# Building a helical binder against an acyl carrier protein

One serine marks this site. In acyl carrier proteins it carries the phosphopantetheine arm that holds the growing chain, and here it lies in the short stretch reading aspartate, serine, leucine. The target is the acyl carrier protein from Streptomycetaceae, and the binder is a small helical protein.

Target sequence: MTDSHSVLFTDLRAILVEELRFPAAQITPTAPVHDLEFDSLARMELSVALEHRLGICVLPETLHAVETLHDIITLVQVAMTPSAPPAGDPE

Starting binder sequence: DEISISEIYKLYREIPEADDFDFSDIFKLVRKILEFLFNPKEKTRRIERIQKLLRRILRLLRIAEKNKDKKLLKRILSWLAELLKILEQ

This is the structural model for those sequences.
């Protein structure tokens, strides 16, 4: 069940369309970030919007490495998780 | 007046050590950036995007001041430093 993932994409889509003015038709999970004019200002705008709307910290330099919008959702999901299992440690 | 990225990094390093950090210097910095943007040679979509971004950062700064949220304050200073780099273009 991935209801939280689909809710997060809906929130991300709203931010990208309403605040960053990206074309709604281009906002799909597999969309390449490179095609969206996702420059340093856009990355900062997204980072600030995520803090403002969702209360999470995703830095602009972390967003520089993403290739698709799915990658952004993964970062948002990790940032919203209270703890992530460390590599090599059992949970 | 020019706004110095080095002043932002100095403030960034002082936050963990100050219990009652004075936010007024940060508000003055943001206002100087807004004044610079208020009178551009030409009004572009990029300038309007930056003005909107600064207003959101100001809102978050007021929240950080009220809650004494040092983590948010550090994020705000990092955003301001990056914004100054963009404006230096």
């Amino acid at each position: 069940m991935t209801d939280s993932h689909s809710v997060l994409f809906t929130d991300l889509r709203a931010i990208l369309v309403e605040e960053l003015r990206f074309p709604a038709a281009q906002i799909t999970p597999t969309a390449p970030v490179h095609d969206l004019e996702f420059d340093s200002l856009a990355r900062m705008e997204l980072s600030v919007a995520l803090e403002h709307r969702l209360g999470i910290c995703v830095l602009p330099e972390t967003l520089h490495a993403v290739e698709t919008l799915h990658d952004i959702i993964t970062l948002v999901q990790v940032a919203m998780t209270p703890s992530a299992p460390p590599a090599g440690d059992p949970e | 007046d020019e706004i110095s990225i080095s002043e932002i990094y100095k403030l960034y390093r002082e936050i963990p050590e100050a219990d009652d950090f004075d936010f007024s210097d940060i508000f003055k910095l943001v206002r100087k950036i807004l004044e610079f943007l208020f009178n551009p040679k030409e009004k572009t979509r990029r300038i309007e995007r930056i003005q909107k971004l600064l207003r959101r950062i100001l809102r978050l700064l007021r929240i950080a001041e009220k809650n004494k949220d040092k983590k948010l304050l550090k994020r705000i200073l990092s955003w301001l430093a990056e914004l100054l780099k963009i404006l230096e273009q």

The serine is the target's S40. Around it the target offers two kinds of surface: greasy side chains (L41, M44, V48, L59, P60) and acids (E19, D39, E45, E51). The binder answers with helices 3 and 4. On helix 3, R46 and R49 pair with target acids, while I50, L53, I57 and L60 supply hydrophobic contact. On helix 4, W79 reaches S47, V48, E51 and P60, R75 pairs with E51, and I86 rests against S40 and L41.

The structures are models, and every verdict on binding comes from a computed estimate of the interface, not a measurement. Each step is compared with the best design so far, called the baseline.

## Step 1: E82A, L83M

Incorporating E82A and L83M is predicted not to alter affinity, so the baseline stays as it was. Both positions are on the binder's helix 4, facing the target's M44. E82 touches M44 through its side chain, and A82 all but loses that contact. M83 keeps the contact L83 had. Perhaps one flexible hydrophobic side chain against M44 does the work of another, leaving little to gain or lose.

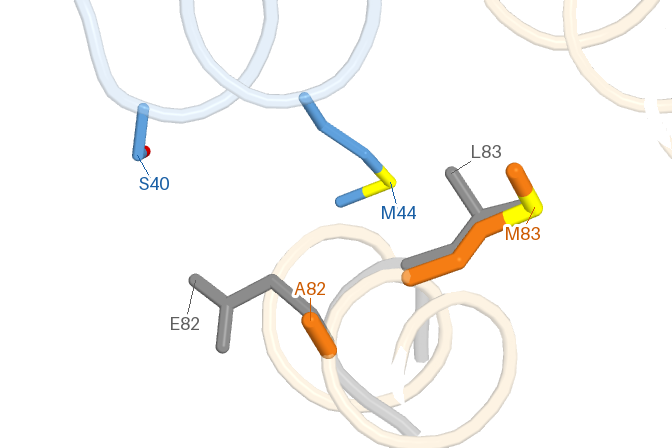
Close-up of E82A and L83M, old side chains gray and new ones orange, with the target's S40 and M44 in blue. Dashes in these pictures mark polar contacts in a single prediction; the description keeps to bonds found in a majority of the models.

## Step 2: P40Q, S78I

The predicted affinity conferred by P40Q and S78I exceeds that of the baseline, and both edits are carried forward. Binder residue 40 is in a loop and touches nothing on the target before or after. Residue 78 is on helix 4, where the small, polar S78 makes no lasting contact and I78 now meets the target's L59. W79 also gains contact with S47, while L60 loses H52. The new hydrophobic contact at L59 is a plausible reason for the gain, but the edits came together and their shares can't be separated.

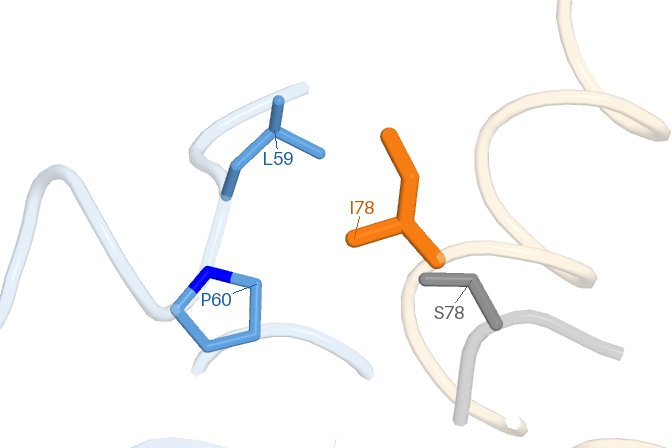
Close-up of S78I, old side chain gray and new one orange, with the target's L59 and P60 in blue.

## Step 3: R56T

Where R56T is made, the binder's predicted affinity climbs, and T56 joins the baseline. This helix 3 residue changes alone, so the gain belongs to it. R56 forms a salt bridge with the target's E19. T56 gives that up and settles against V48 and H52 instead, and the binder's L60 regains its contact with H52. A likely reading is that a compact, uncharged side chain suits the ground beside V48 better than a long, charged one.

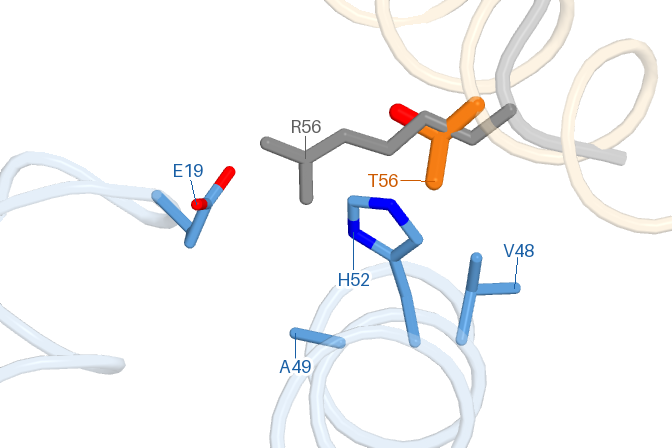
Close-up of R56T, old side chain gray and new one orange, with the target's E19, V48, A49 and H52 in blue.

## Step 4: R49N, L83I

R49N with L83I: predicted binding deteriorates versus the baseline, and neither edit is kept. On helix 3, R49 lies along the target's L41 and E45 and forms a salt bridge with E45. N49 is shorter and neutral, so the salt bridge goes and only a trace of contact remains. On helix 4, I83 still meets M44 as L83 did. The lost charge pairing at E45 is the likelier cause, though the pair was not split.

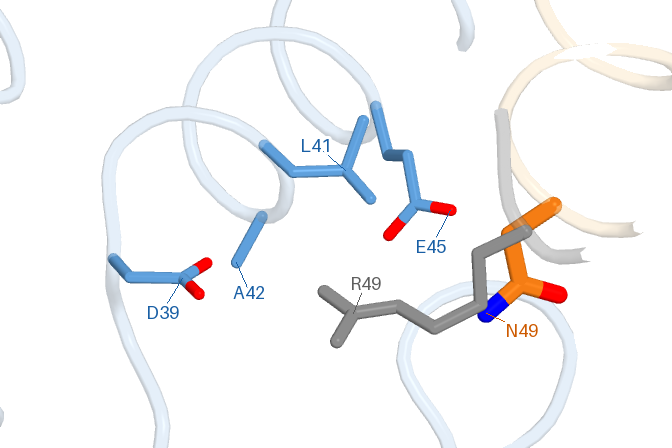
Close-up of R49N, old side chain gray and new one orange, with the target's D39, L41, A42 and E45 in blue.

## Step 5: L60R, L83A

L60R and L83A may render the binder less potent than the baseline, by prediction, and both are dropped. L60, on helix 3, makes hydrophobic contact with the target's E51 and H52. R60 gains a salt bridge with E51 but leaves H52. A83, on helix 4, still touches M44. Elsewhere, I57 loses V48 and L72 loses E51. It may be that the new charge pair doesn't repay the hydrophobic contact given up, but the two edits can't be told apart here.

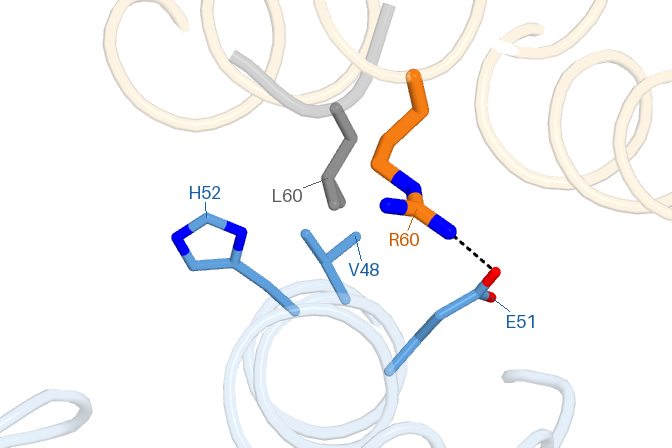
Close-up of L60R, old side chain gray and new one orange, with the target's V48, E51 and H52 in blue.

## Step 6: R46F, L53F

There is reason to expect, from the model, that R46F and L53F make binding to the target weaker, and the baseline is unchanged. Both residues are on helix 3. R46 pairs with the target's D39 and lies against L41; F46 keeps L41 but cannot pair with the acid. F53 touches the same residues as L53 did: M44, E45 and V48. K52 gains a hydrogen bond from its side chain to the backbone of E19. The lost charge pair or the bulk of a second aromatic ring could be at fault, and this step alone doesn't say which.

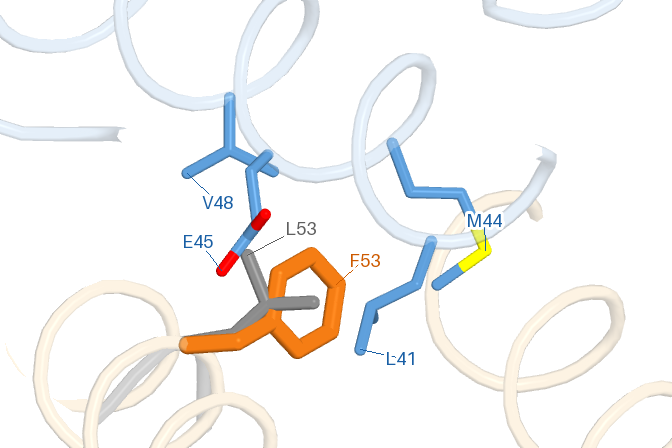
Close-up of L53F, old side chain gray and new one orange, with the target's L41, M44, E45 and V48 in blue.

## Step 7: L53V, L83A

Incorporating L53V and L83A is predicted to boost affinity, and both edits enter the baseline. V53, on helix 3, keeps the target's M44 and E45 but no longer reaches V48. A83, on helix 4, still touches M44. Both side chains shrink, and the contacts listed don't show a gain that would explain the result. One possibility is that less bulk around M44 lets the helices sit more comfortably. The credit stays with the pair.

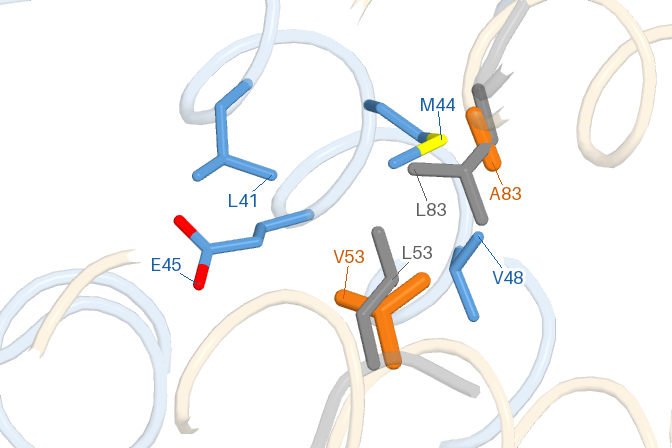
Close-up of L53V and L83A, old side chains gray and new ones orange, with the target's L41, M44, E45 and V48 in blue.

## Step 8: I26V

The predicted affinity conferred by I26V equals that of the baseline, which stays as it was. Residue 26 is on the binder's helix 2 and touches no target residue in either form. The edit trims a hydrophobic side chain slightly, away from the interface, which probably explains why so little changes.

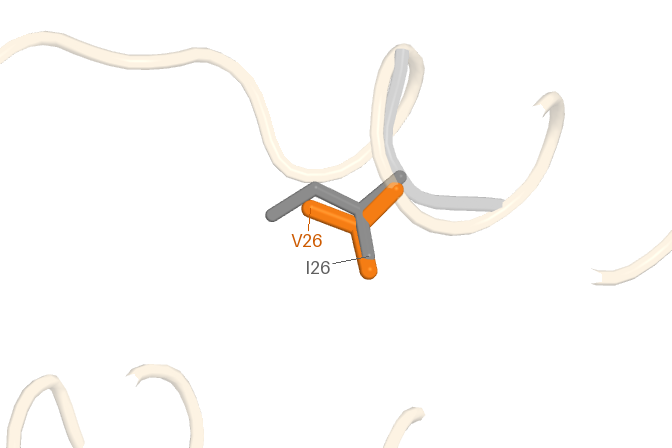
Close-up of I26V, old side chain gray and new one orange; no target residue is close enough to be drawn.

## Step 9: K71R

Where K71R is made, the binder's predicted affinity is preserved, and K71 remains in the baseline. The residue is on helix 4 but has no lasting contact with the target, as lysine or as arginine. The positive charge is kept too, so a neutral result is unsurprising.

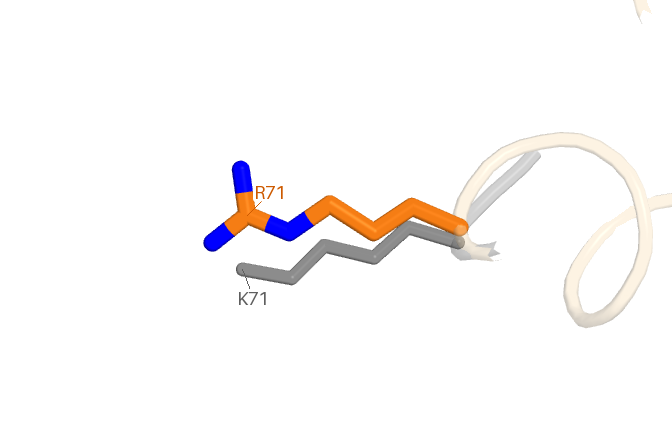
Close-up of K71R, old side chain gray and new one orange; no target residue is close enough to be drawn.

## Step 10: K32N, K71R

K32N with K71R: predicted binding holds steady versus the baseline, and neither is adopted. N32, on helix 2, is as far from the target as K32 was. R71 this time forms a salt bridge with D89, near the end of the target chain. That pairing brings no visible benefit, perhaps because it lies apart from the main interface.

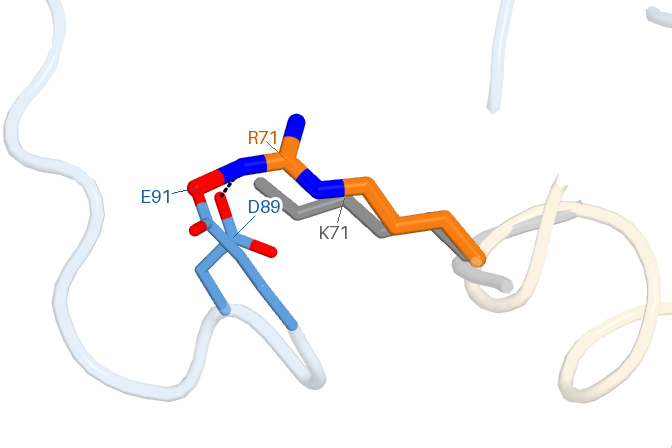
Close-up of K71R, old side chain gray and new one orange, with the target's D89 and E91 in blue.

## Step 11: R31Y

R31Y may render the binder, by prediction, just as potent as the baseline, which is left alone. The edit swaps a charged side chain for an aromatic one on helix 2, a large chemical change. Yet neither R31 nor Y31 has a steady partner on the target, so the change probably has little to act on.

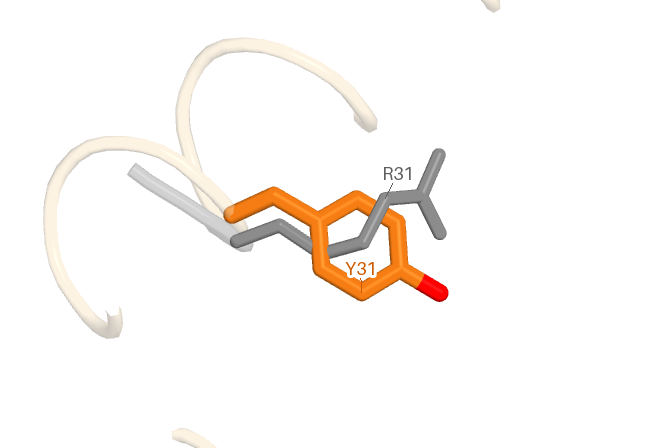
Close-up of R31Y, old side chain gray and new one orange; no target residue is close enough to be drawn.

## Step 12: K52R, K71R

There is reason to expect, from the model, that K52R and K71R make binding neither stronger nor weaker, and the baseline stands. On helix 3, K52 forms a salt bridge with the target's E19. R52 loses it and lies near R21, a target residue of the same charge. R71 again finds no partner. The contacts at 52 look poorer on paper, so they don't explain the steady result; the E19 pairing may simply count for little.

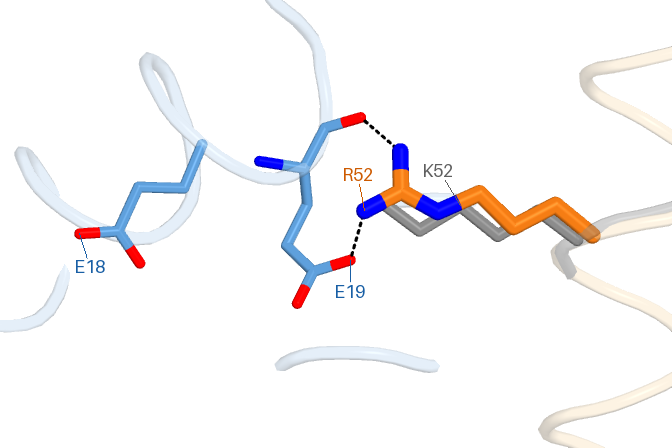
Close-up of K52R, old side chain gray and new one orange, with the target's E18 and E19 in blue.

## Step 13: I57V

Incorporating I57V is predicted not to alter affinity, and I57 stays in the baseline. This helix 3 residue rests against the target's V48, and V57 does the same. Isoleucine and valine are both branched and hydrophobic, so the slightly smaller one probably serves equally well here.

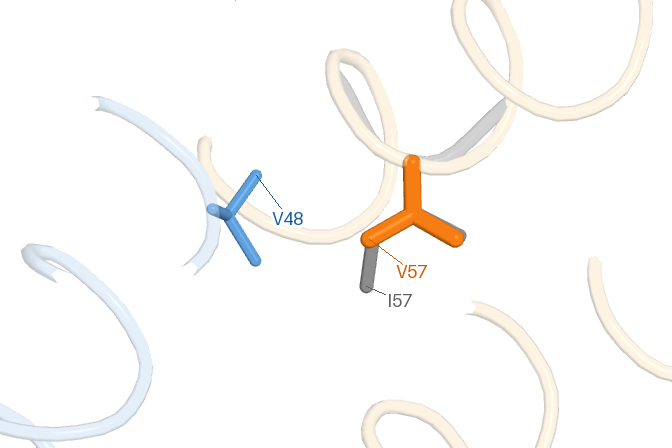
Close-up of I57V, old side chain gray and new one orange, with the target's V48 in blue.

## Step 14: L72I, R75K

The predicted affinity conferred by L72I and R75K equals that of the baseline, and neither edit is taken up. Both are on helix 4. I72 keeps the contact L72 made with the target's E51. K75 keeps the salt bridge with E51 and the contact with C57, losing only L59. Each edit preserves the character of the side chain, hydrophobic or positive, which likely accounts for the even result.

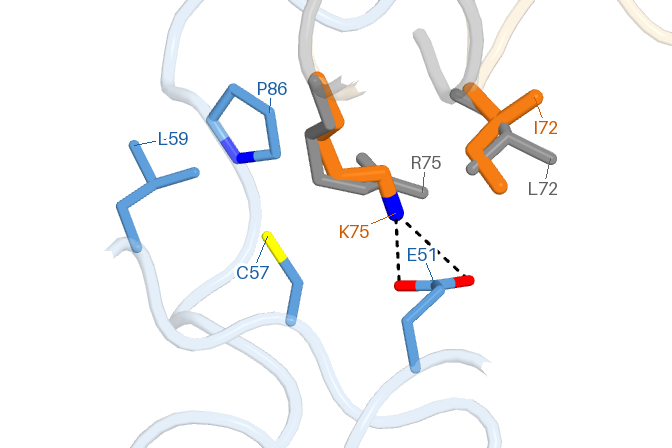
Close-up of R75K and L72I, old side chains gray and new ones orange, with the target's E51, C57, L59 and P86 in blue.

## Step 15: L60V, E82R

Where L60V and E82R are made, the binder's predicted affinity slips, and the baseline keeps L60 and E82. On helix 3, V60 holds H52 but is too short to keep E51. On helix 4, R82 still touches M44 and adds a salt bridge with the target's E61. R49 also gains a salt bridge with D39, and R45 moves away from the like-charged R21. These charge changes look favorable, so the lost hydrophobic reach at 60 is a possible cause, but the pair leaves it unproven.

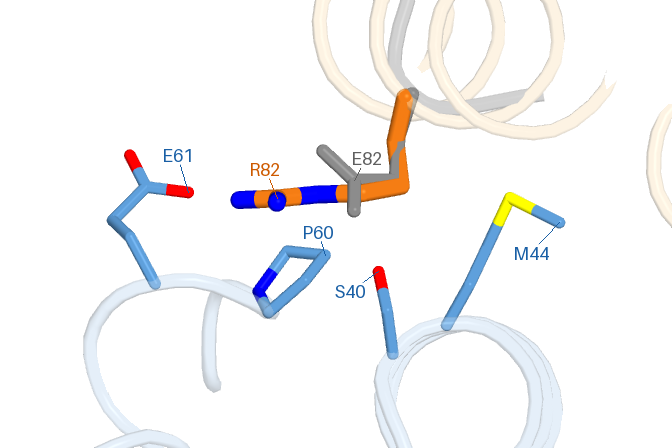
Close-up of E82R, old side chain gray and new one orange, with the target's S40, M44, P60 and E61 in blue.

## Step 16: L72R, R75V

L72R with R75V: predicted binding holds steady versus the baseline, which is retained. The two helix 4 residues in effect trade roles. R72 forms a salt bridge with the target's E51, while V75 gives up its own but still lies against C57 and L59. Since one positive charge still answers E51, the exchange plausibly balances out.

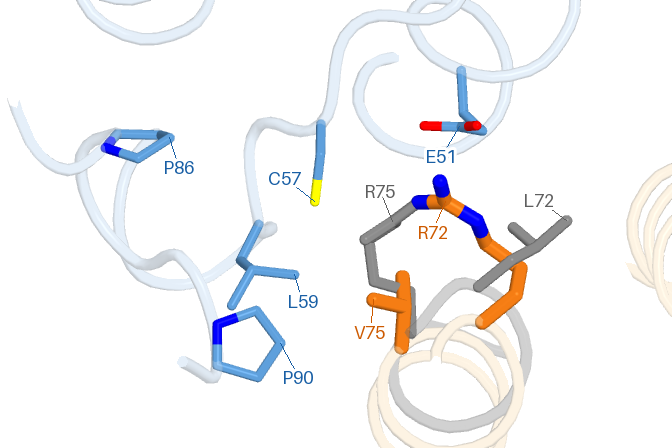
Close-up of R75V and L72R, old side chains gray and new ones orange, with the target's E51, C57, L59, P86 and P90 in blue.

## Step 17: E82L

E82L may render the binder, by prediction, equally potent at binding the target, and E82 stays. On helix 4, L82 keeps M44 and adds P60, a hydrophobic gain. In exchange, the binder's I86 loses its contact with M44. The two shifts may cancel.

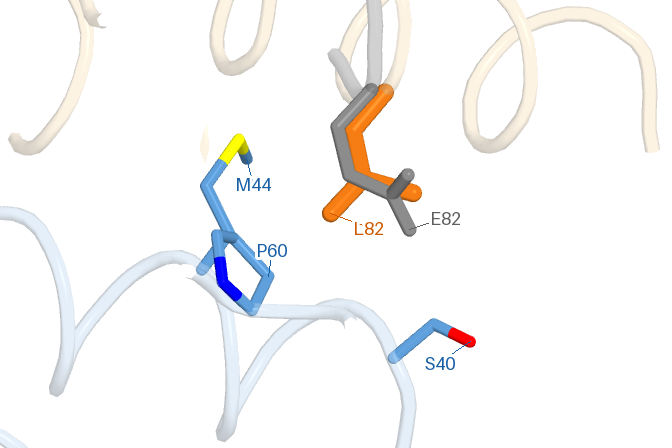
Close-up of E82L, old side chain gray and new one orange, with the target's S40, M44 and P60 in blue.

## Step 18: K52N, L72F

There is reason to expect, from the model, that K52N and L72F make binding weaker, and both are set aside. N52, on helix 3, has no charge to pair with the target's E19 and makes no steady contact. F72, on helix 4, touches E51 just as L72 did. The lost positive charge or the bulkier ring could be responsible, and nothing here separates them.

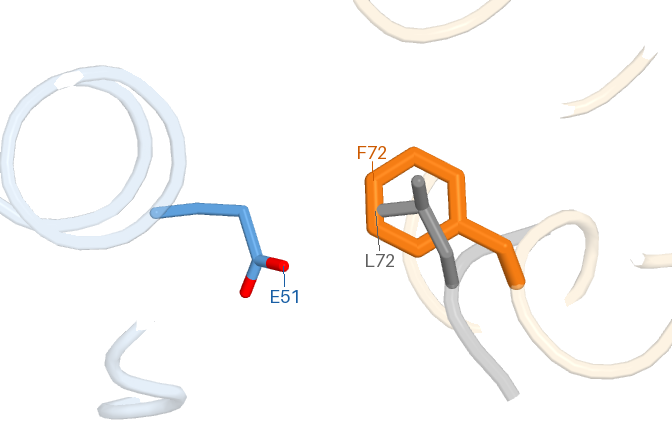
Close-up of L72F, old side chain gray and new one orange, with the target's E51 in blue.

## Step 19: R46F

Incorporating R46F is predicted not to alter affinity, so R46 stays. Tested alone on helix 3, F46 gives up the salt bridge with the target's D39 but keeps its contact with L41. Hydrophobic contact with L41 may make up for the lost charge pair. This also shifts suspicion for step 6 toward L53F, with the caution that the baseline has changed since then.

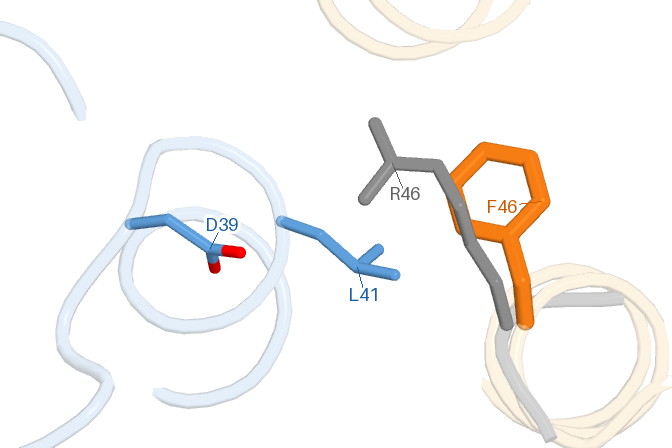
Close-up of R46F, old side chain gray and new one orange, with the target's D39 and L41 in blue.

## The design that results

The best design is the start plus P40Q, S78I, R56T, L53V and L83A. Its binding is predicted to be far better than the start's, and the model of its interface is a confident one.

Final binder sequence: DEISISEIYKLYREIPEADDFDFSDIFKLVRKILEFLFNQKEKTRRIERIQKVLRTILRLLRIAEKNKDKKLLKRILIWLAEALKILEQ

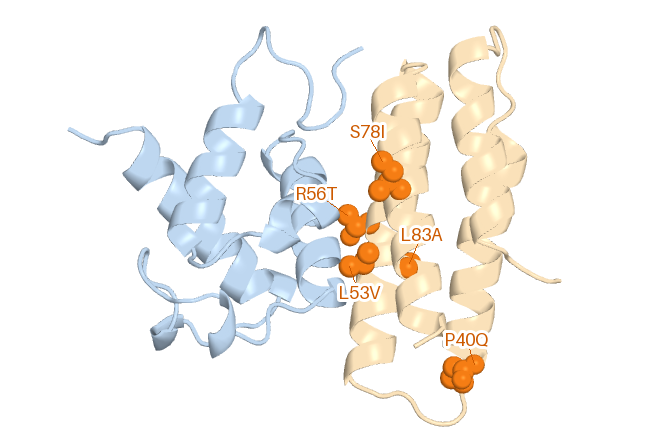
The whole final complex, target pale blue and binder pale orange, with the side chains that differ from the start as orange spheres.

## What this target wants from a binder

The predictions favor two neighboring helices that set hydrophobic side chains against L41, M44, V48 and L59, with positive charges placed to meet the acids around them.

On helix 3, the clearest lesson is at 56, where a small threonine beside V48 and H52 beats an arginine. Position 60 favors leucine: arginine and valine both appear in weaker pairs, though never alone. Position 53 seems to want modest size, since valine came in with a gain and phenylalanine with a loss, each alongside another edit. Position 57 accepts isoleucine or valine. Arginine at 49 is worth keeping near E45, because asparagine came with a loss. At 46, arginine and phenylalanine do equally well, so the D39 salt bridge looks optional. At 52, arginine is tolerated, while asparagine is doubtful.

On helix 4, isoleucine at 78 is favored for its contact with L59, with the caveat that P40Q came with it. Alanine at 83 is part of the best design but also of a weaker pair, so its value seems to depend on its surroundings. Positions 72 and 75 are flexible as long as one of them offers E51 a positive charge; phenylalanine at 72 is a risk. Position 82 tolerates alanine or leucine, while arginine there came with a loss. I50, W79 and I86 line the interface but were never varied, so their importance is untested.

What to avoid, on these predictions, is trading hydrophobic contact at the center for an extra salt bridge, or adding bulk where the helices already sit close. Edits at 26, 31, 32 and 71, away from the main contacts, are expected to change little.